Nanobody variants against a toxin-antitoxin translational repressor

The target is the cytotoxic translational repressor of a toxin-antitoxin stability system from Thermoprotei.

Target sequence: MTSSNEFKHKVEIPKRFIRSFKSLSEEMKQRVMEKIQELSMKQITGKPLKGKFKDFKRIRVGKYRLIYSDKEPCRIYLYDIKLRETAYR

Starting nanobody, numbered sequentially along the chain: EVQLLESGGGLVQPGGSLRLSCAASGHFWNTLHPSWVRQAPGKGPEWVSGIMDDGELIYYADSVKGRFTISRDNSKNTLYLQMNSLRAEDTAVYYCARRRYFHTSASEDYRGQGTLVTVSS

Folding the sequences together gives this model.
Amino acid sequence: MTSSNEFKHKVEIPKRFIRSFKSLSEEMKQRVMEKIQELSMKQITGKPLKGKFKDFKRIRVGKYRLIYSDKEPCRIYLYDIKLRETAYR
Amino acid sequence: EVQLLESGGGLVQPGGSLRLSCAASGHFWNTLHPSWVRQAPGKGPEWVSGIMDDGELIYYADSVKGRFTISRDNSKNTLYLQMNSLRAEDTAVYYCARRRYFHTSASEDYRGQGTLVTVSS
């Protein structure tokens, strides 16, 4: 039994992400934190973005998208949280 | 096997303070985003607070924001909840939990046995 030994990857949280996170409702903050944990443990993966964000992926969290990169081994770089309809722009 | 042990509960008067602790064996908190959950008599569980590894991302339920403070000490593998300005409605059994505590799946129910906080005159 290895539940206590679940491996997680390093999570890097820049100021851009922190500012967006702080503007969320407390309910949404809770849901975003749950998704970050799932990402850090490789339990989920996002959909790749295109263009200048080709090294980034997105995960849906309610009406928002969590934008992140996992390009580097065992590292999750959190970029931002955006409303879903604005994330492509 | 991972063991979670909550402590620090007790009987306290309104306006008082308590500090809850949650000790985990091994490196449990290094792999999970810990949280505090409480369950009052006759009510469903309520997310009280959660914290990311670095302490930059923190959640508080509206009912406790400004009065409760979550923190962690990675060197002691321990999660804390400082509770100030306690009110009767804070009376509950308090649990520390992994992210899956609020998930309905029984296979990932990682929480301790809880510590009772009673706020009464």

All structures and outcomes here are computed, and none is measured in an experiment.

Round 1 makes two swaps in the starting nanobody, D53E in CDR2 and Y101H in CDR3. Predicted binding is improved. E53 keeps the salt bridge that D53 makes with target K8, and its longer side chain also rests against target V11 and I13. Y101 has no steady partner, while H101 just grazes target E34. Elsewhere, binder W47 loses its contact with target Q30, and binder Y59 its hydrogen bond to the same residue. The extra reach of glutamate may help, but the gain cannot be assigned to either swap alone. The variant with both becomes the incumbent.

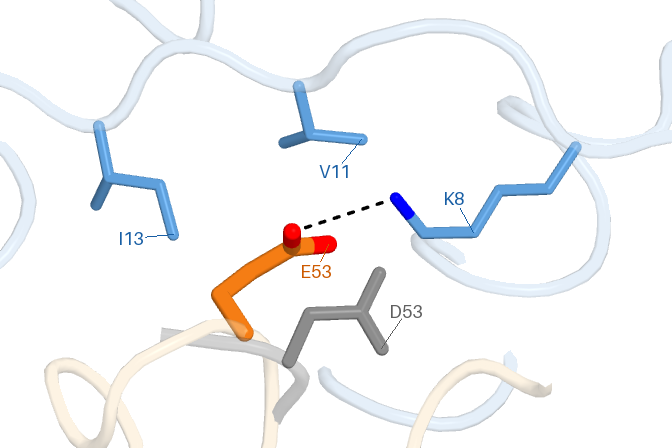
D53E beside target K8, V11 and I13, with the old side chain in gray, the new one in orange and target residues in blue. Only one of the repeated predictions is pictured each time, with dashes for its possible hydrogen bonds; the text follows the consensus of the predictions, so the two can differ.

Round 2 tries L57Y in CDR2. The variant scores far below the incumbent. L57 lies against a hydrophobic patch formed by target I13, F17, F21 and M33, whereas the tyrosine variant cannot be placed reliably on the target. A likely reading is that a patch suited to a branched aliphatic side chain has trouble taking a longer, rigid ring with a polar tip.

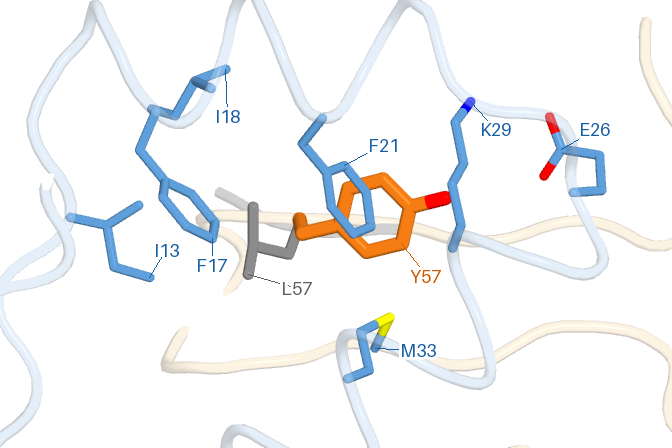
L57Y laid onto the incumbent's pose, with target I13, F17, I18, F21, E26, K29 and M33.

In round 3 the swap is M52D, also in CDR2, and predicted affinity decreases sharply. M52 sits against target M33, I36 and Q37 on the face of a helix. With aspartate, no dependable binding geometry emerges. Replacing a flexible, nonpolar side chain with a short acid probably removes hydrophobic contact and leaves a charge where it is costly to bury.

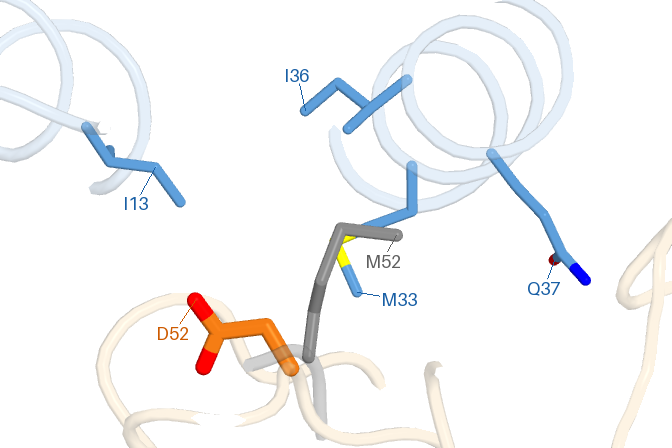
M52D with target I13, M33, I36 and Q37.

Round 4 puts I58Y into CDR2. The modelled interface improves greatly. Isoleucine and tyrosine alike only skim target F21, E26, K29 and M33, so the direct contacts do not explain the gain. Nearby, binder L57 picks up target I18, while binder E53 lets go of target I13. The tyrosine may act indirectly, by changing how the loop settles on the hydrophobic patch. Y58 is carried forward along with E53 and H101.

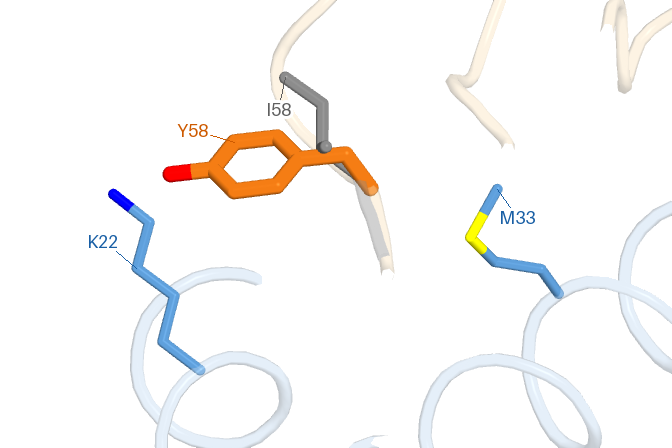
I58Y with target K22 and M33.

Round 5 tests H33W in CDR1, which ranks far lower than the new incumbent. H33 lies against target M33 and Q37 and forms hydrogen bonds to the M33 backbone and to Q37. Tryptophan still meets both residues and reaches target E34, but it makes neither hydrogen bond. The lost polar contacts could matter, as could the difficulty of fitting a large indole so close to the helix.

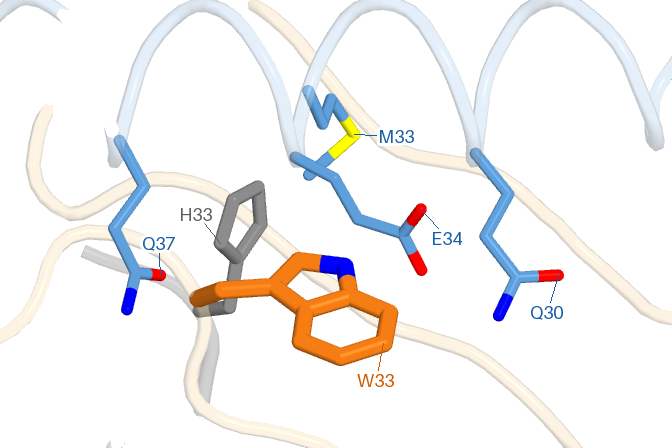
H33W with target Q30, M33, E34 and Q37.

Round 6 brings L57Y again, this time next to binder Y58. Predicted binding is strongly reduced. The incumbent's leucine now touches target I13, F17, I18, F21 and M33, and with tyrosine the nanobody again finds no clear placement. Since the result is the same in both backgrounds, the mismatch seems to lie between tyrosine and the patch itself.

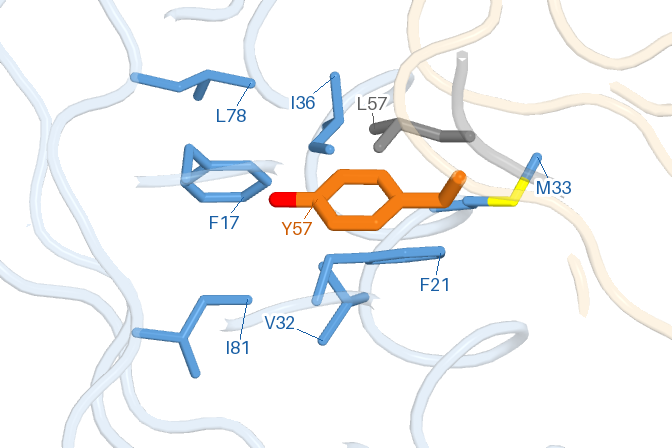
L57Y laid onto the incumbent's pose, with target F17, F21, V32, M33, I36, L78 and I81.

Round 7 pairs H33V in CDR1 with F102N in CDR3. Predicted binding is essentially unchanged. Valine stays against target M33 but gives up the histidine's hydrogen bonds and its contact with target Q37. F102 has no consistent partner, and N102 only brushes target Q43. Unless F102N is masking a loss, the hydrogen bonds of H33 are dispensable, which makes bulk the likelier problem with tryptophan in round 5. Neither swap is kept.

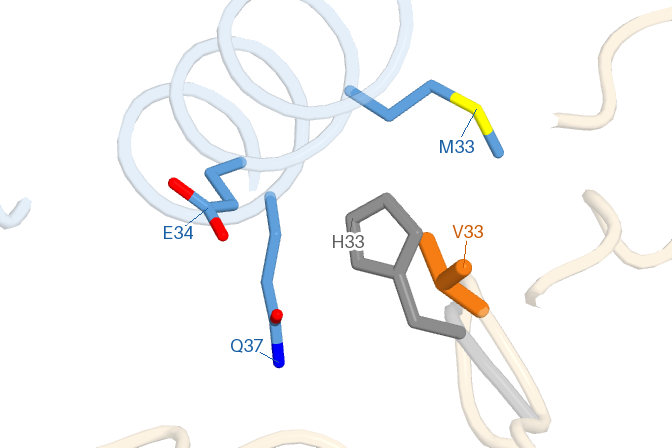
H33V with target M33, E34 and Q37.

Round 8 changes neighbouring CDR3 residues with R99G and R100Y. The modelled interface deteriorates badly. In the incumbent, R99 forms a salt bridge with target E34 and a backbone hydrogen bond to target Q37, while R100 pairs with target E6. The variant has no trustworthy pose from which to read new contacts. Removing the positive charges that face these acids is a plausible cause, though this round cannot divide the loss between the swaps.

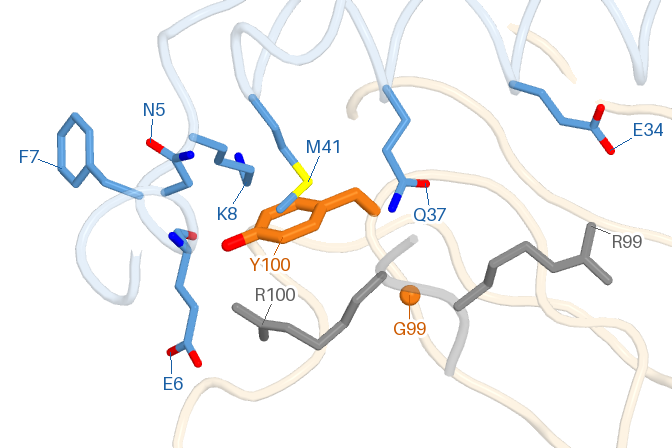
R99G and R100Y laid onto the incumbent's pose, with target N5, E6, F7, K8, E34, Q37 and M41.

Round 9 makes the CDR2 swap I51M, and the result scores far below the incumbent. Either side chain has only marginal contact with target M33. The visible difference lies elsewhere, in binder L57 losing its contact with target F17. This suggests that the beta-branched isoleucine supports the shape of CDR2, and that the more flexible methionine presents the loop less well.

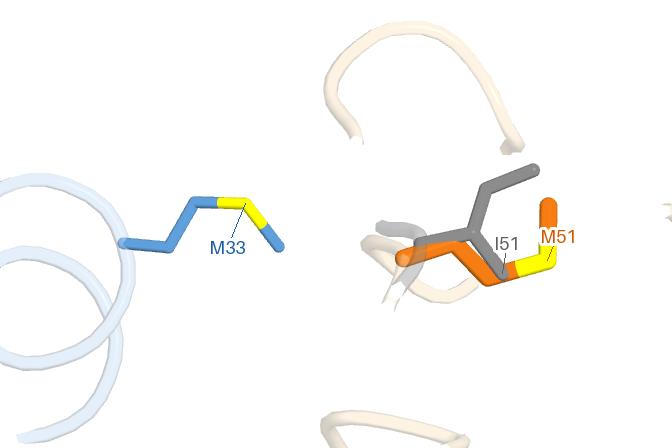
I51M with target M33.

Round 10 combines E56R and L57F in CDR2. Predicted affinity decreases by a wide margin. R56 keeps the contact that E56 has with target I18 and adds target I13. F57 retains all the leucine's partners and extends to target I36. The interface therefore looks broader, and the contacts alone do not account for the loss. The ring may crowd the patch, as suspected for tyrosine, or the charge reversal at binder position 56 may be unfavorable.

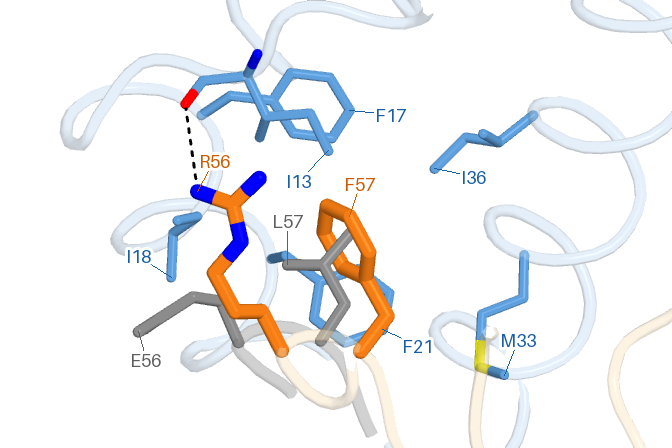
E56R and L57F with target I13, F17, I18, F21, M33 and I36.

Round 11 introduces L32W in CDR1 together with G50I in CDR2. The pair ranks much lower than the incumbent. L32 rests against target K8 and Q37, and G50 lies just within reach of target M33. The variant's position on the target is too uncertain to describe. Both swaps add considerable volume, so crowding is a reasonable guess, either against the target or within the nanobody, but either swap could be responsible.

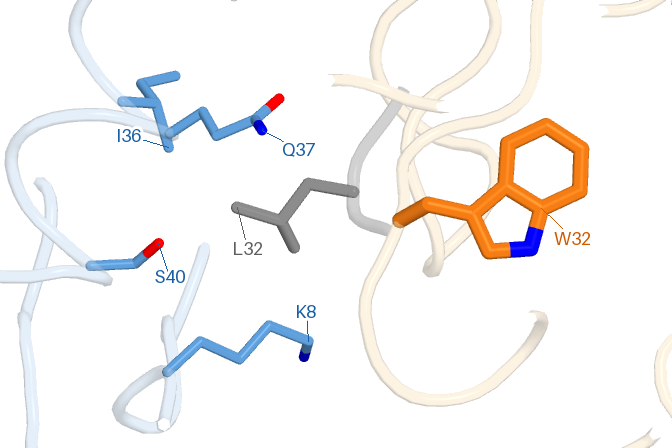
L32W laid onto the incumbent's pose, with target K8, I36, Q37 and S40.

In round 12 the swaps are L32Y in CDR1 and L57S in CDR2, and predicted binding is greatly reduced. The leucines they replace meet target K8 and Q37 and the hydrophobic patch, respectively. No reliable complex is predicted for the variant. A small, polar serine would be expected to leave much of that patch uncovered, although the tyrosine at binder position 32 may add a cost of its own.

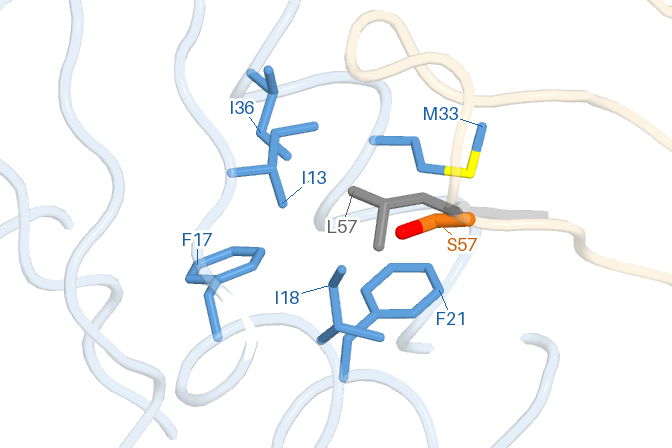
L57S laid onto the incumbent's pose, with target I13, F17, I18, F21, M33 and I36.

Round 13 takes R99G alone, leaving binder R100 in place. It scores far below the incumbent. As in round 8, the nanobody has no well-defined placement, so this swap is enough for a large loss. Glycine cannot replace the arginine's salt bridge with target E34, and its flexibility may also unsettle the stretch of CDR3 backbone that hydrogen bonds to target Q37. The separate effect of R100Y remains unknown.

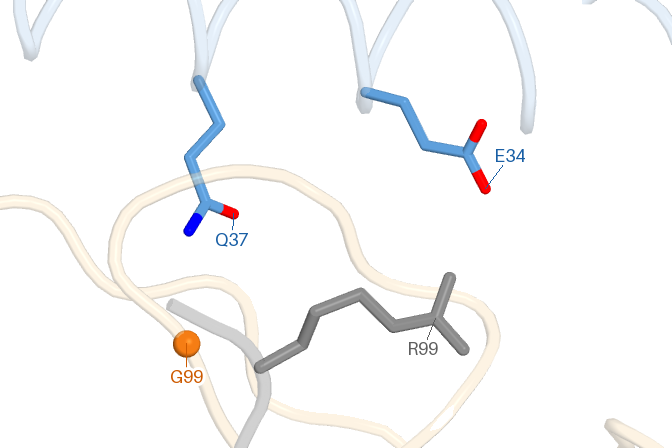
R99G laid onto the incumbent's pose, with target E34 and Q37.

Round 14 moves along CDR3 to H103N. The modelled interface deteriorates severely. H103 makes only glancing contact with target E38, yet the asparagine variant cannot be positioned with any certainty. So slight a contact does not explain the loss, and a role for the histidine in shaping CDR3 is only a conjecture.

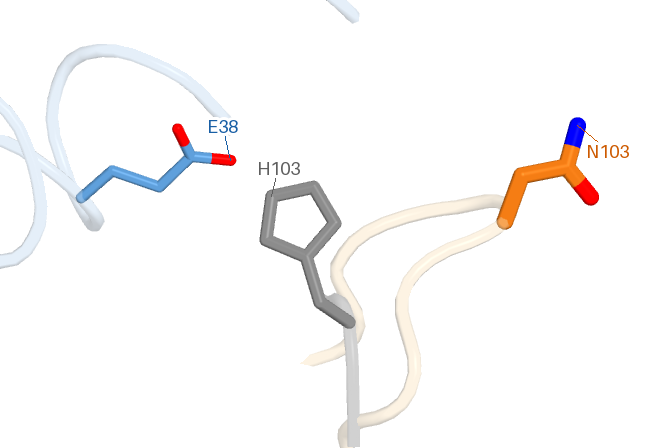
H103N laid onto the incumbent's pose, with target E38.

Round 15 applies E53D and E56Q in CDR2. Predicted affinity increases. The partners stay the same: D53 keeps the salt bridge with target K8, and Q56 lies against target I18 as E56 does. A neutral amide may sit more comfortably than an acid on that nonpolar side chain, though the swaps are not tested separately. Binder position 53 is back to its starting residue, so the longer acid of round 1 is not required for a high rank. Both swaps enter the incumbent.

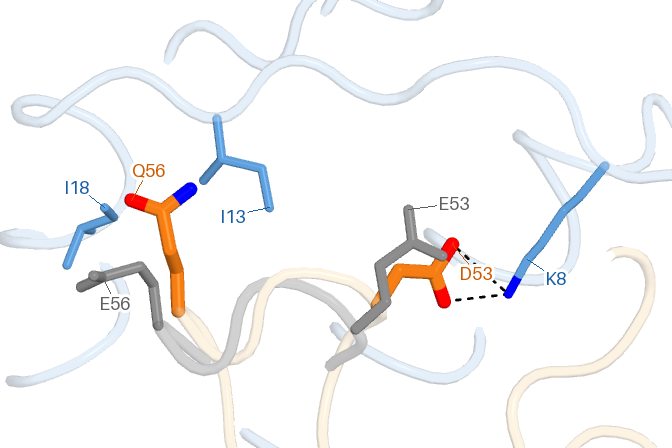
E53D and E56Q with target K8, I13 and I18.

Round 16 tries Y58D in CDR2, and the variant ranks far lower. Y58 lightly touches target F21, K29 and M33. Aspartate stays near F21 and K29 but loses M33, and the nanobody shifts on the target, with binder M52 now reaching target V11. Tyrosine outranks both isoleucine and aspartate here despite little direct contact, which fits the idea that its ring helps to seat the loop.

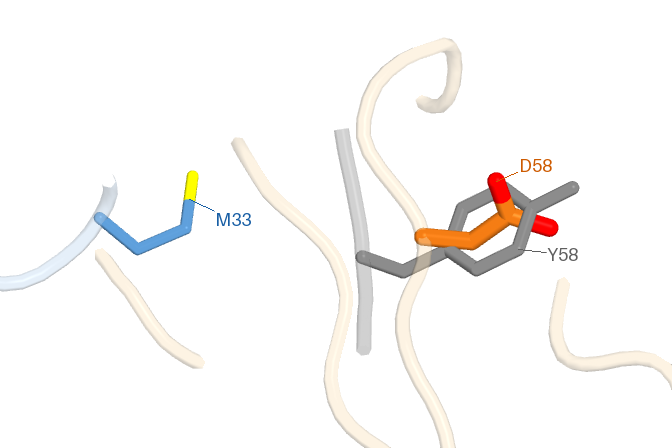
Y58D with target M33.

Round 17 makes the CDR1 swap L32S. Predicted binding is reduced. In this incumbent L32 has only light contact with target K8 and Q37, and serine keeps just the touch on Q37. The pose moves, and binder H101 gains a hydrogen bond to target Q43 that does not make up the difference. Leucine may serve as a medium-sized spacer that helps set the nanobody's orientation, and it stays in the design.

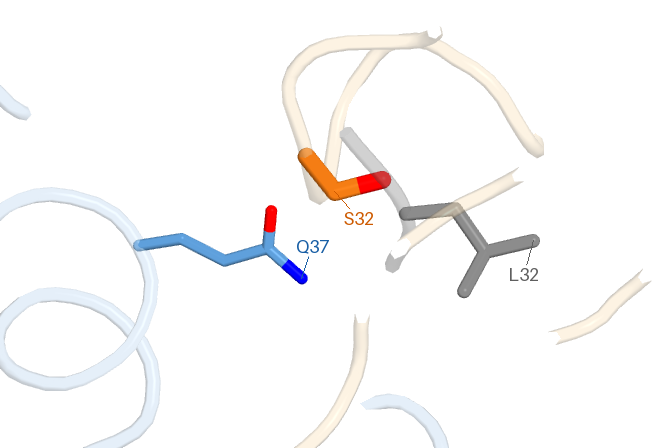
L32S with target Q37.

The best design overall is the incumbent from round 15, which ranks far higher than the start. It carries E56Q, I58Y and Y101H, with position 53 returned to aspartate, and its interface is predicted with confidence.

Final nanobody: EVQLLESGGGLVQPGGSLRLSCAASGHFWNTLHPSWVRQAPGKGPEWVSGIMDDGQLYYYADSVKGRFTISRDNSKNTLYLQMNSLRAEDTAVYYCARRRHFHTSASEDYRGQGTLVTVSS

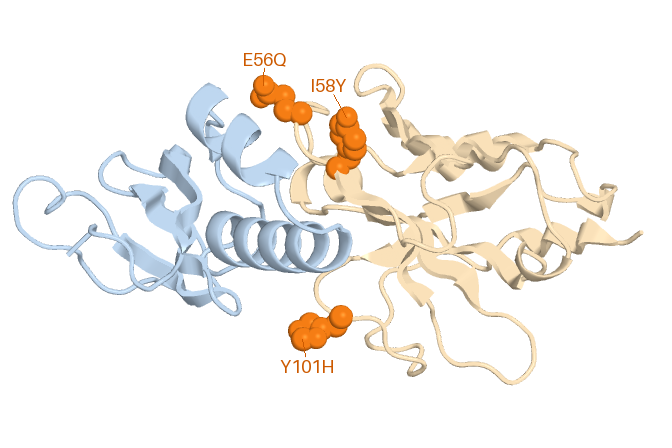
The whole final complex, with the target in pale blue, the binder in pale orange and the side chains changed by E56Q, I58Y and Y101H as orange spheres.

The predictions favor a binder that covers the target's hydrophobic surface at I13, F17, I18, F21 and M33 with nonpolar side chains of moderate size. CDR2 does much of this through L57 and M52, and every variant with an aromatic or serine at 57, or aspartate at 52, ranks far lower. Around them the preferred binder residues are I51, Y58 and, in combination with D53, a neutral Q56. In CDR1, leucine is favored at 32, and position 33 suits a compact side chain, histidine or possibly valine, against target M33.

Around that core, the predictions favor complementary charges: an acid at binder 53 for target K8 and arginine at binder 99 for target E34. The final model also has binder K65 and the Y60 backbone engaging target E26, binder Y59 against target K29, Q30 and M33, binder T31 against target E6, and binder R100 hydrogen bonded to target Q43, although no round isolates these contacts. The changes to avoid are extra bulk at binder 33 and 57, an acid at 52 or 58, and glycine in place of R99. Binder I51, Y58 and H103 are also best retained, since each has little contact with the target and yet the replacements tried cost a great deal of predicted affinity.